# A helical minibinder against the pyruvate synthase subunit PorC

A phenylalanine on a surface strand of PorC, flanked by other aromatic residues, marked the center of the site studied here. The target was the pyruvate synthase subunit PorC from Spirochaetota, or possibly one domain of it, and the binder was a 65-residue miniprotein. All structures and binding outcomes below are computational predictions, untested by experiment.

Target sequence: MIEKTVFYGFGGQGIISLGQIWAYCGMKEGLQVSFFPFYGAEKRGGIARANCIISSTDIASPNITCASSVVVMNQDSLAPAASVCASGGLLMVNSSLVADSEIKAVCDTEKKTSGNIFKIVAIPATEMAAKLGNAKIANMVMLGAAARYTGALILDSVQTILESFFPPSKHAFIPLNVEAIRAGVSLGHL

Starting binder: MSDRELIEKNFQVNVKYMLKEGLVTEEQVKEIKKKYEEMKKSTKPDDAPALFLKVIRYLQEVAGY

Folding the sequences together gives this model.
């Protein structure tokens, strides 16, 4: 099994934390992992990217030119995310911040220029997080969605991992983050 | 394989990539490896998540991210 996932969004949307937690969940599930963050996207309006590879075999490079799955947190990330997604790959888009017309336009462009066709999942992650009490945990909704739609991870250790990743002063927020993850895991079919 | 062994493999893969991409020099790799050994010694043996975060944060700073 190998899953190559790219996470795209603004730095303030917790993209790097999302990728770190995803990678560490893979370690706890007995898989090999590679994680590499990128901030060279300042030229793209402050876009952050994280590469995460989960594999049953050795990983030779953190580089991803053709991702199996991509998480997109905002509209500015949509075009670069689509350009790295493999044909037949999964594009999970935060539809709270990305209009359906923009998703269609990017998909049409990629089909015309590269012949690529994607599996699209629109997730209203910011709205879902806001209904739980904090819009800033939309990244945790998308973590759950990534597990749901890739099938790469179960996330059965995620609460313990959050306890290790969050400073003690933020431990009171862990139950809410776990609820956000569970909401993402419980999403319907494609 | 233990969590620490997996963290070390991730570190090695990332440093090799950073060198290949010109994000760091060979001289910098020597310092990076020294710093990694210091992080291992300063982190509790049973706290692999803390080591992972230290390593990733350090590599981000070195690469200019």
């Amino acid at each position: 099994m190998i899953e190559k996932t790219v996470f795209y969004g603004f730095g303030g949307q917790g993209i790097i934390s999302l990728g770190q937690i995803w990678a560490y969940c893979g370690m706890k599930e007995g898989l090999q992992v590679s994680f590499f963050p990128f901030y060279g996207a300042e030229k793209r309006g402050g876009i952050a990217r994280a590469n995460c590879i989960i594999s049953s075999t050795d990983i030779a490079s953190p580089n991803i030119t053709c991702a199996s799955s991509v998480v997109v947190m905002n509209q500015d990330s949509l075009a670069p995310a689509a350009s790295v997604c493999a044909s037949g790959g999964l594009l999970m888009v935060n539809s709270s911040l990305v209009a359906d017309s923009e998703i269609k336009a990017v998909c049409d462009t990629e089909k015309k220029t590269s012949g690529n066709i994607f599996k699209i999942v629109a997730i209203p992650a910011t709205e879902m997080a806001a209904k739980l009490g904090n819009a800033k945990i939309a990244n945790m909704v998308m973590l759950g969605a990534a597990a749901r739609y890739t099938g790469a991870l179960i996330l059965d250790s995620v609460q313990t991992i959050l306890e290790s990743f969050f400073p003690p002063s933020k431990h009171a927020f862990i139950p809410l983050n776990v609820e956000a993850i569970r909401a993402g895991v419980s999403l319907g079919h494609l | 394989m233990s969590d620490r062994e997996l963290i070390e493999k991730n570190f090695q893969v990332n440093v090799k990539y950073m060198l290949k991409e010109g994000l760091v020099t060979e001289e910098q790799v020597k310092e990076i490896k020294k710093k990694y050994e210091e992080m291992k010694k300063s982190t509790k043996p049973d706290d692999a998540p803390a080591l992972f975060l230290k390593v990733i944060r350090y590599l981000q700073e070195v690469a200019g991210y």

That phenylalanine, Phe36, lay in a stretch of aromatics running from Phe35 to Tyr39. Nearby, the target's helices presented Tyr24, Met27, Lys28 and Phe165, and a loop ran from Asp58 to Asn63. The binder met this surface with helix 1, helix 3 and its C-terminal tail. Each round mutated the baseline, meaning the best design up to that point, and was judged against it.

## The helical face around Tyr24 and Phe165

In round 1, mutating leucine 53 to methionine in binder helix 3 was predicted to be very helpful. Both side chains rested against the target's Phe165, so the partner did not change, but flexible, sulfur-containing methionine may have fitted the ring better than branched leucine. Elsewhere, the binder's Phe52 reached target Ala23 and its Lys9 formed a hydrogen bond to target Gln32, while its Val13 left target Pro62. These shifts suggested a small resettling of the binder. Met53 entered the baseline.

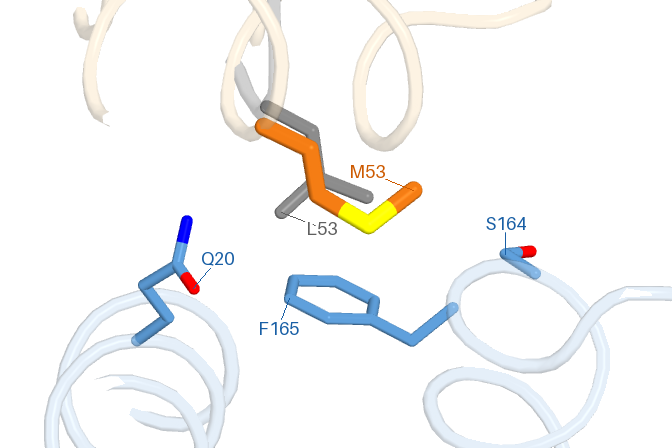
Leucine 53 to methionine near target Gln20, Ser164 and Phe165, with the old side chain gray, the new one orange and target residues blue, as in all close-ups. Dashes in these pictures mark polar contacts in a single prediction; only those that persist from model to model count as bonds in the text.

Round 2 changed aspartate 3 to glutamate at the start of helix 1, and predicted affinity rose. Aspartate had already made a salt bridge with the target's Lys28 and had both touched and hydrogen-bonded to its Tyr24. Glutamate kept these interactions and also lay against the Lys28 side chain. Its extra methylene probably let the same charge reach its partners more comfortably. Glu3 was carried forward.

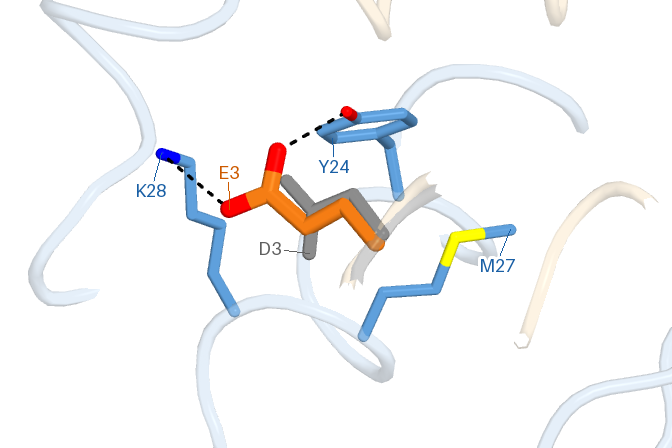
Aspartate 3 to glutamate, shown with target Tyr24, Met27 and Lys28.

Round 3 combined proline 49 to phenylalanine with glutamine 60 to phenylalanine, both in helix 3, and the predicted effect was strongly negative. Phe49 kept the proline's contacts with target Tyr24, Ser164 and Phe165, adding Ile161 and a hydrogen bond from its backbone to Tyr24. Phe60 touched target Pro37 and Tyr39, as glutamine had. However, the binder's Glu3 no longer lay against Tyr24, and its Ile56 lost target Pro37. The rings may have displaced their neighbors, or the helix may have needed its proline, but the two mutations could not be separated. Neither was kept.

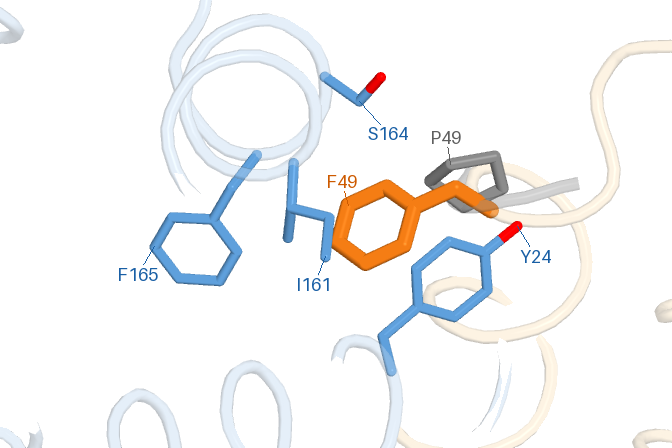
Proline 49 to phenylalanine among target Tyr24, Ile161, Ser164 and Phe165.

## The Phe36 strand and its surroundings

Round 4 paired asparagine 14 to serine in helix 1 with alanine 63 to leucine in helix 3, and the design was predicted to bind better. Serine stayed against the target's Phe36 but gave up the asparagine's hydrogen bond to the Phe35 backbone. Leucine reached Phe36 from a position where alanine had made no steady contact, while the binder's Gln60 lost target Tyr39. Extra nonpolar cover for the Phe36 ring was a plausible cause, although neither mutation was tested alone. Both joined the baseline.

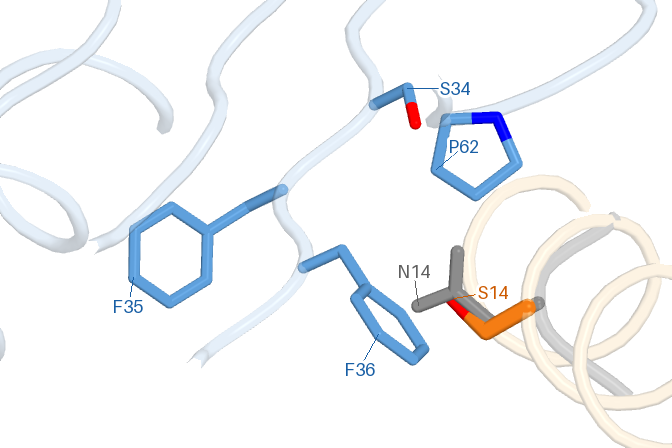
Asparagine 14 to serine beside target Ser34, Phe35, Phe36 and Pro62.

In round 5, isoleucine 7 to tyrosine was strongly disfavored by the calculation. Isoleucine had leaned from helix 1 onto the target's Met27, whereas the tyrosine variant could not be placed on the target with confidence. A long, rigid phenol may have been too large for this spot, though there was no reliable structure to confirm it. Ile7 stayed.

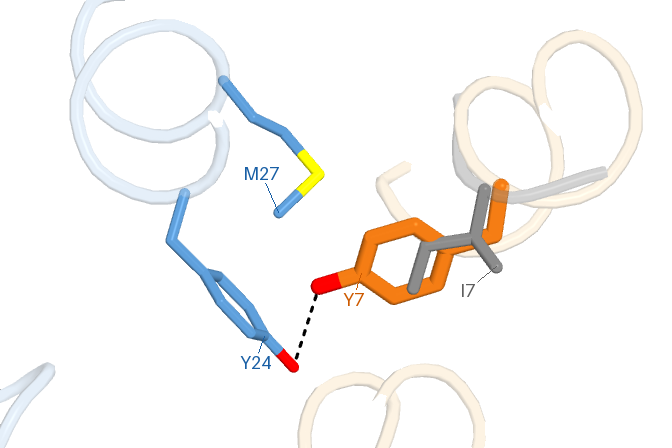
Isoleucine 7 to tyrosine, with target Tyr24 and Met27.

Predicted affinity fell in round 6, which mutated lysine 9 to glutamate and leucine 63 to glutamate. Lys9 had formed a salt bridge with the target's Asp58 and a hydrogen bond with its Gln32, and Glu9 held no steady contact. Glu63 still touched target Phe36, and added Phe38 and a hydrogen bond to the Tyr39 backbone. The binder's Leu59 gained target Pro37, while its Tyr65 lost Tyr39. Reversing the charge opposite Asp58 was a likely cost, but placing a carboxylate among aromatic rings could also have contributed. The baseline was unchanged.

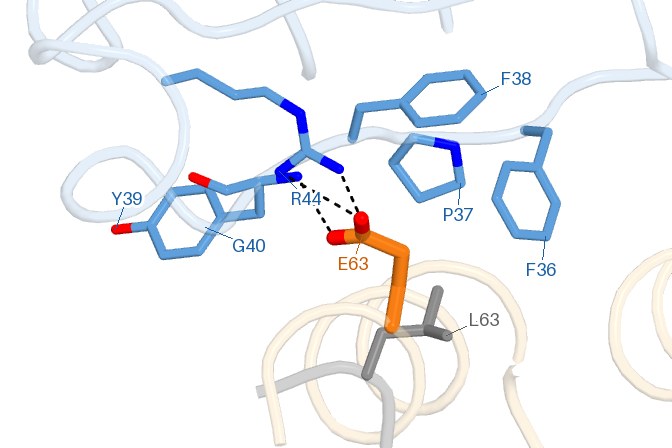
Leucine 63 to glutamate near target Phe36, Pro37, Phe38, Tyr39, Gly40 and Arg44.

## Helix 3 and the loop before it

Round 7, proline 45 to glutamate, was predicted to be harmless. Neither residue made steady contact with the target from this binder loop, which probably explained why the added charge mattered so little. With nothing gained, the proline was retained.

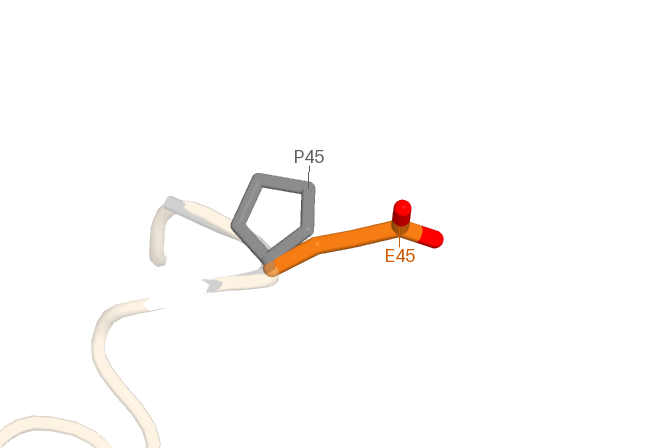
Proline 45 to glutamate, with no target residue close enough to be drawn.

Round 8 mutated isoleucine 56 to phenylalanine and left predicted affinity about level. Isoleucine had touched the target's Gln20 and Phe35, and the new ring kept only Phe35. The binder's Val13 also picked up target Ala60. Either hydrophobic side chain appeared able to cover Phe35, and Ile56 remained.

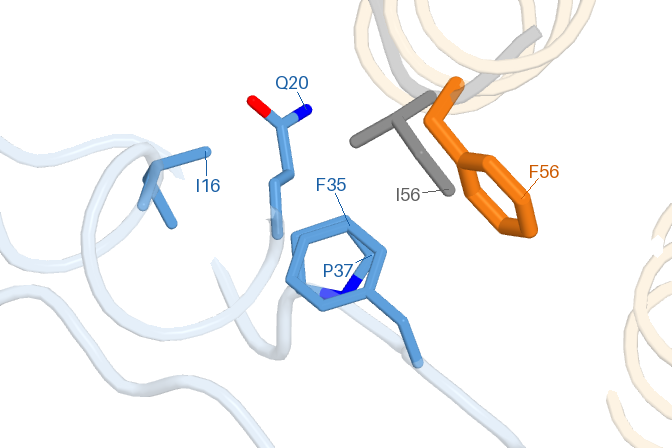
Isoleucine 56 to phenylalanine, shown with target Ile16, Gln20, Phe35 and Pro37.

In round 9, methionine 18 to tryptophan together with phenylalanine 52 to leucine was predicted to be very harmful. No reliable binding arrangement emerged. In the baseline, Met18 in helix 1 had touched the target's Phe36, and Phe52 in helix 3 had nestled among its Gln20, Ala23, Tyr24, Met27 and Phe35. Leucine might have underfilled that pocket, and tryptophan might have crowded Phe36. Either could have been responsible, and both were discarded.

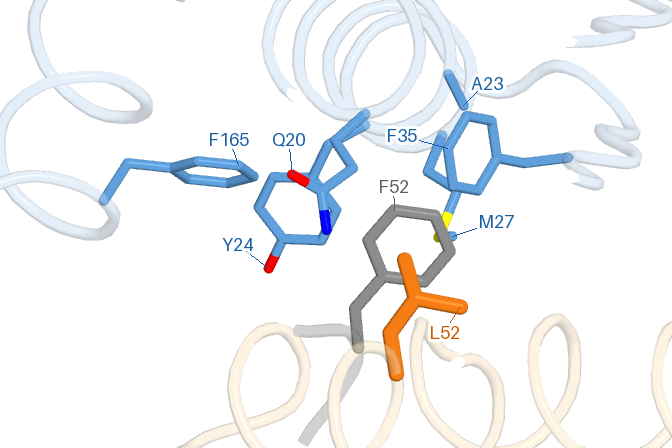
Phenylalanine 52 to leucine amid target Gln20, Ala23, Tyr24, Met27, Phe35 and Phe165.

## The aromatic stretch from Phe36 to Tyr39

For tyrosine 65 to phenylalanine in round 10, the predicted effect was neutral. Both rings lay along the target's Pro37, Phe38 and Tyr39, so the hydroxyl on the binder's terminal residue seemed to contribute little. The baseline kept tyrosine.

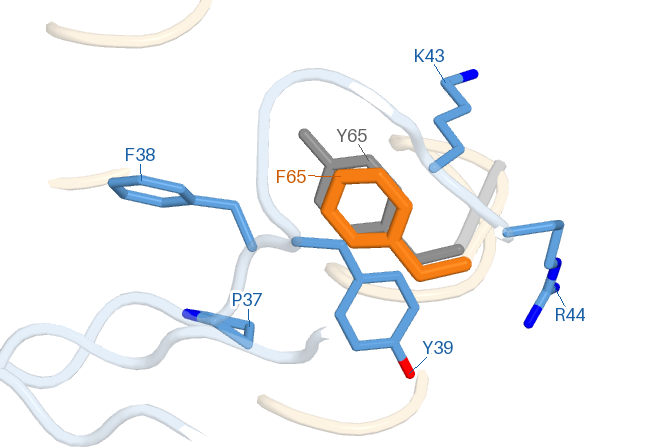
Tyrosine 65 to phenylalanine beside target Pro37, Phe38, Tyr39, Lys43 and Arg44.

Round 11 changed methionine 18 to glutamate, and the design was predicted to bind far worse. Methionine had provided a nonpolar surface for the target's Phe36, and with glutamate the position of the whole binder became uncertain. A carboxylate is costly to shield from water and a poor partner for the face of a phenyl ring. This showed that a change at position 18 alone could undo the modelled complex, although it did not settle the cause in round 9. Met18 was kept.

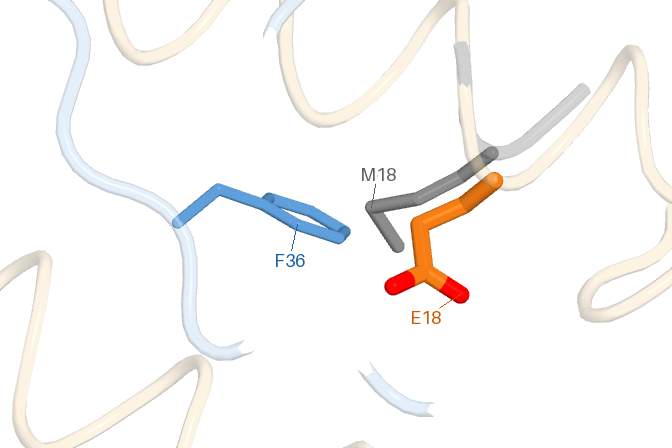
Methionine 18 to glutamate next to target Phe36.

Round 12, tyrosine 65 to valine, made little difference to predicted binding. Valine lost the contacts with target Pro37, Phe38 and Tyr39. Meanwhile, the binder's Tyr17 gained a hydrogen bond to target Asn63, and its Gln60 reached target Ile16. Either these gains compensated or the terminal ring had been contributing little. The mutation was not adopted.

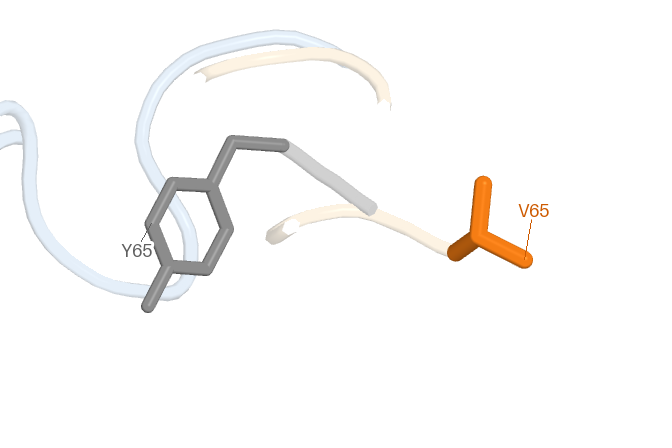
Tyrosine 65 to valine, with the old binder laid onto the new pose and no target residue near enough to be drawn.

## Helix 1, from target Lys28 to the Asp58 loop

In round 13, glutamate 3 to leucine with leucine 63 to phenylalanine lowered predicted affinity sharply. Leu3 touched the target's Met27 and Lys28, but could form neither the salt bridge to Lys28 nor the hydrogen bond to Tyr24. Phe63 met target Phe36, as leucine had. The binder's Gln60 gained target Ile16, and its Tyr65 lost Tyr39. The missing polar interactions were the more evident cost, though the larger residue at position 63 could not be excluded. Both mutations were dropped.

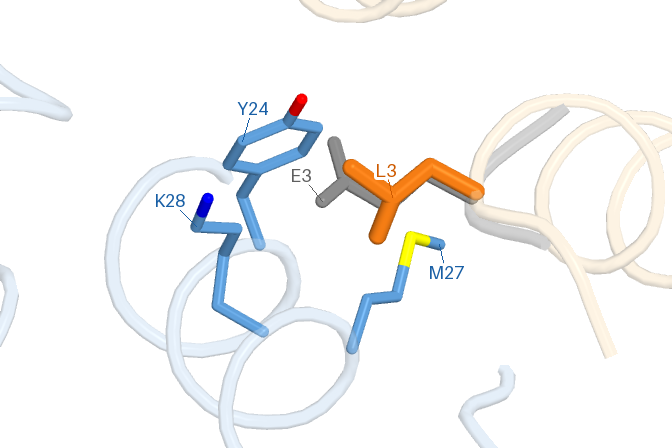
Glutamate 3 to leucine, shown with target Tyr24, Met27 and Lys28.

Round 14 mutated glutamate 3 to glutamine and was disfavored by the calculation. Glutamine, similar in size but uncharged, still lay against the target's Tyr24 and Lys28, yet both the hydrogen bond and the salt bridge disappeared. Together with the aspartate and leucine variants, this suggested that the position needed a carboxylate as well as a good fit. Glu3 stayed.

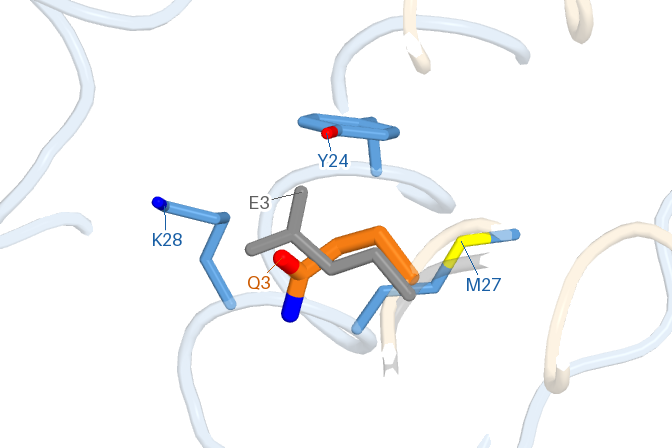
Glutamate 3 to glutamine, shown with target Tyr24, Met27 and Lys28.

With valine 13 to isoleucine in round 15, predicted affinity held roughly steady. Valine had touched the target's Ser61, and isoleucine extended to Ile59 and Pro62. The binder's Tyr65 also gained a hydrogen bond to the backbone of target Pro37. The contacts did not explain why these additions brought no benefit. Val13 was retained.

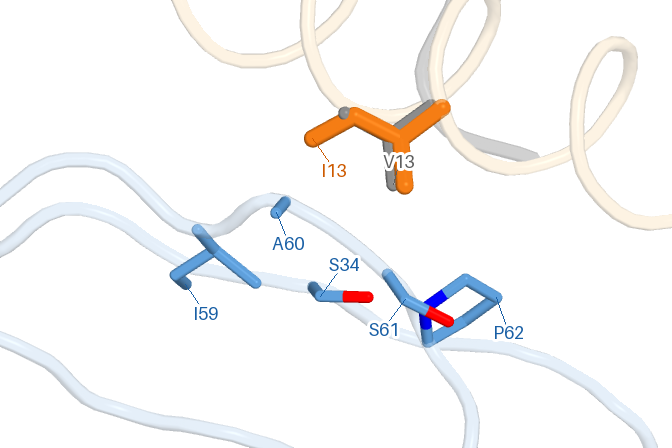
Valine 13 to isoleucine near target Ser34, Ile59, Ala60, Ser61 and Pro62.

Round 16 changed leucine 6 to asparagine, which was predicted to be neither helpful nor harmful. Asparagine kept the contacts with target Met27 and Gln32, and hydrogen-bonded to the backbone of target Leu31 and Val33. The binder's Met1 also reached Gln32, and its Val13 reached target Ala60 and Pro62. The new hydrogen bonds may only have repaid the cost of burying an amide in place of a hydrophobic group. Leu6 remained.

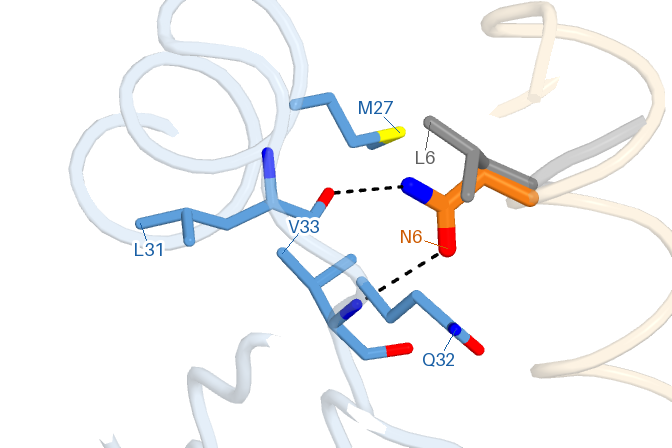
Leucine 6 to asparagine beside target Met27, Leu31, Gln32 and Val33.

## The complete interface

The best design was the baseline established in round 4, carrying Glu3, Ser14, Met53 and Leu63. It was predicted to bind far better than the starting design, with a confidently modelled interface.

Final binder: MSERELIEKNFQVSVKYMLKEGLVTEEQVKEIKKKYEEMKKSTKPDDAPALFMKVIRYLQEVLGY

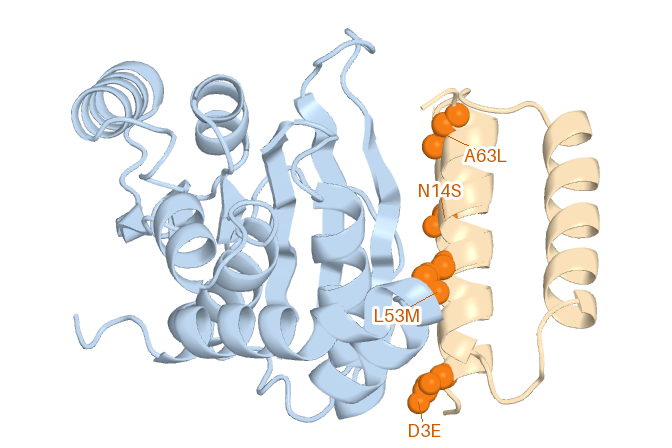
The whole final complex, with the target pale blue, the binder pale orange and the side chains that differ from the start as orange spheres.

On the target's helical face, the predictions favored an acid at binder position 3, preferably glutamate, to engage Tyr24 and Lys28. They also favored methionine over leucine at position 53, against target Phe165, and compact isoleucine over tyrosine at position 7, against target Met27. Along the strand, they favored nonpolar cover for target Phe36, supplied by the binder's Met18 and Tyr17 and by Leu63, whose benefit was seen only together with Ser14.

The binder's Phe52 in its pocket, Pro49 beside target Tyr24 and Lys9 opposite target Asp58 also appeared worth preserving, though each was changed only as part of a pair. Binder positions 6, 13, 45, 56 and 65 tolerated the replacements tried, without gain. The predictions argued against removing the charge at position 3, adding an acid at position 18, and introducing larger aromatic rings, which never improved a design and often accompanied a large loss in predicted affinity.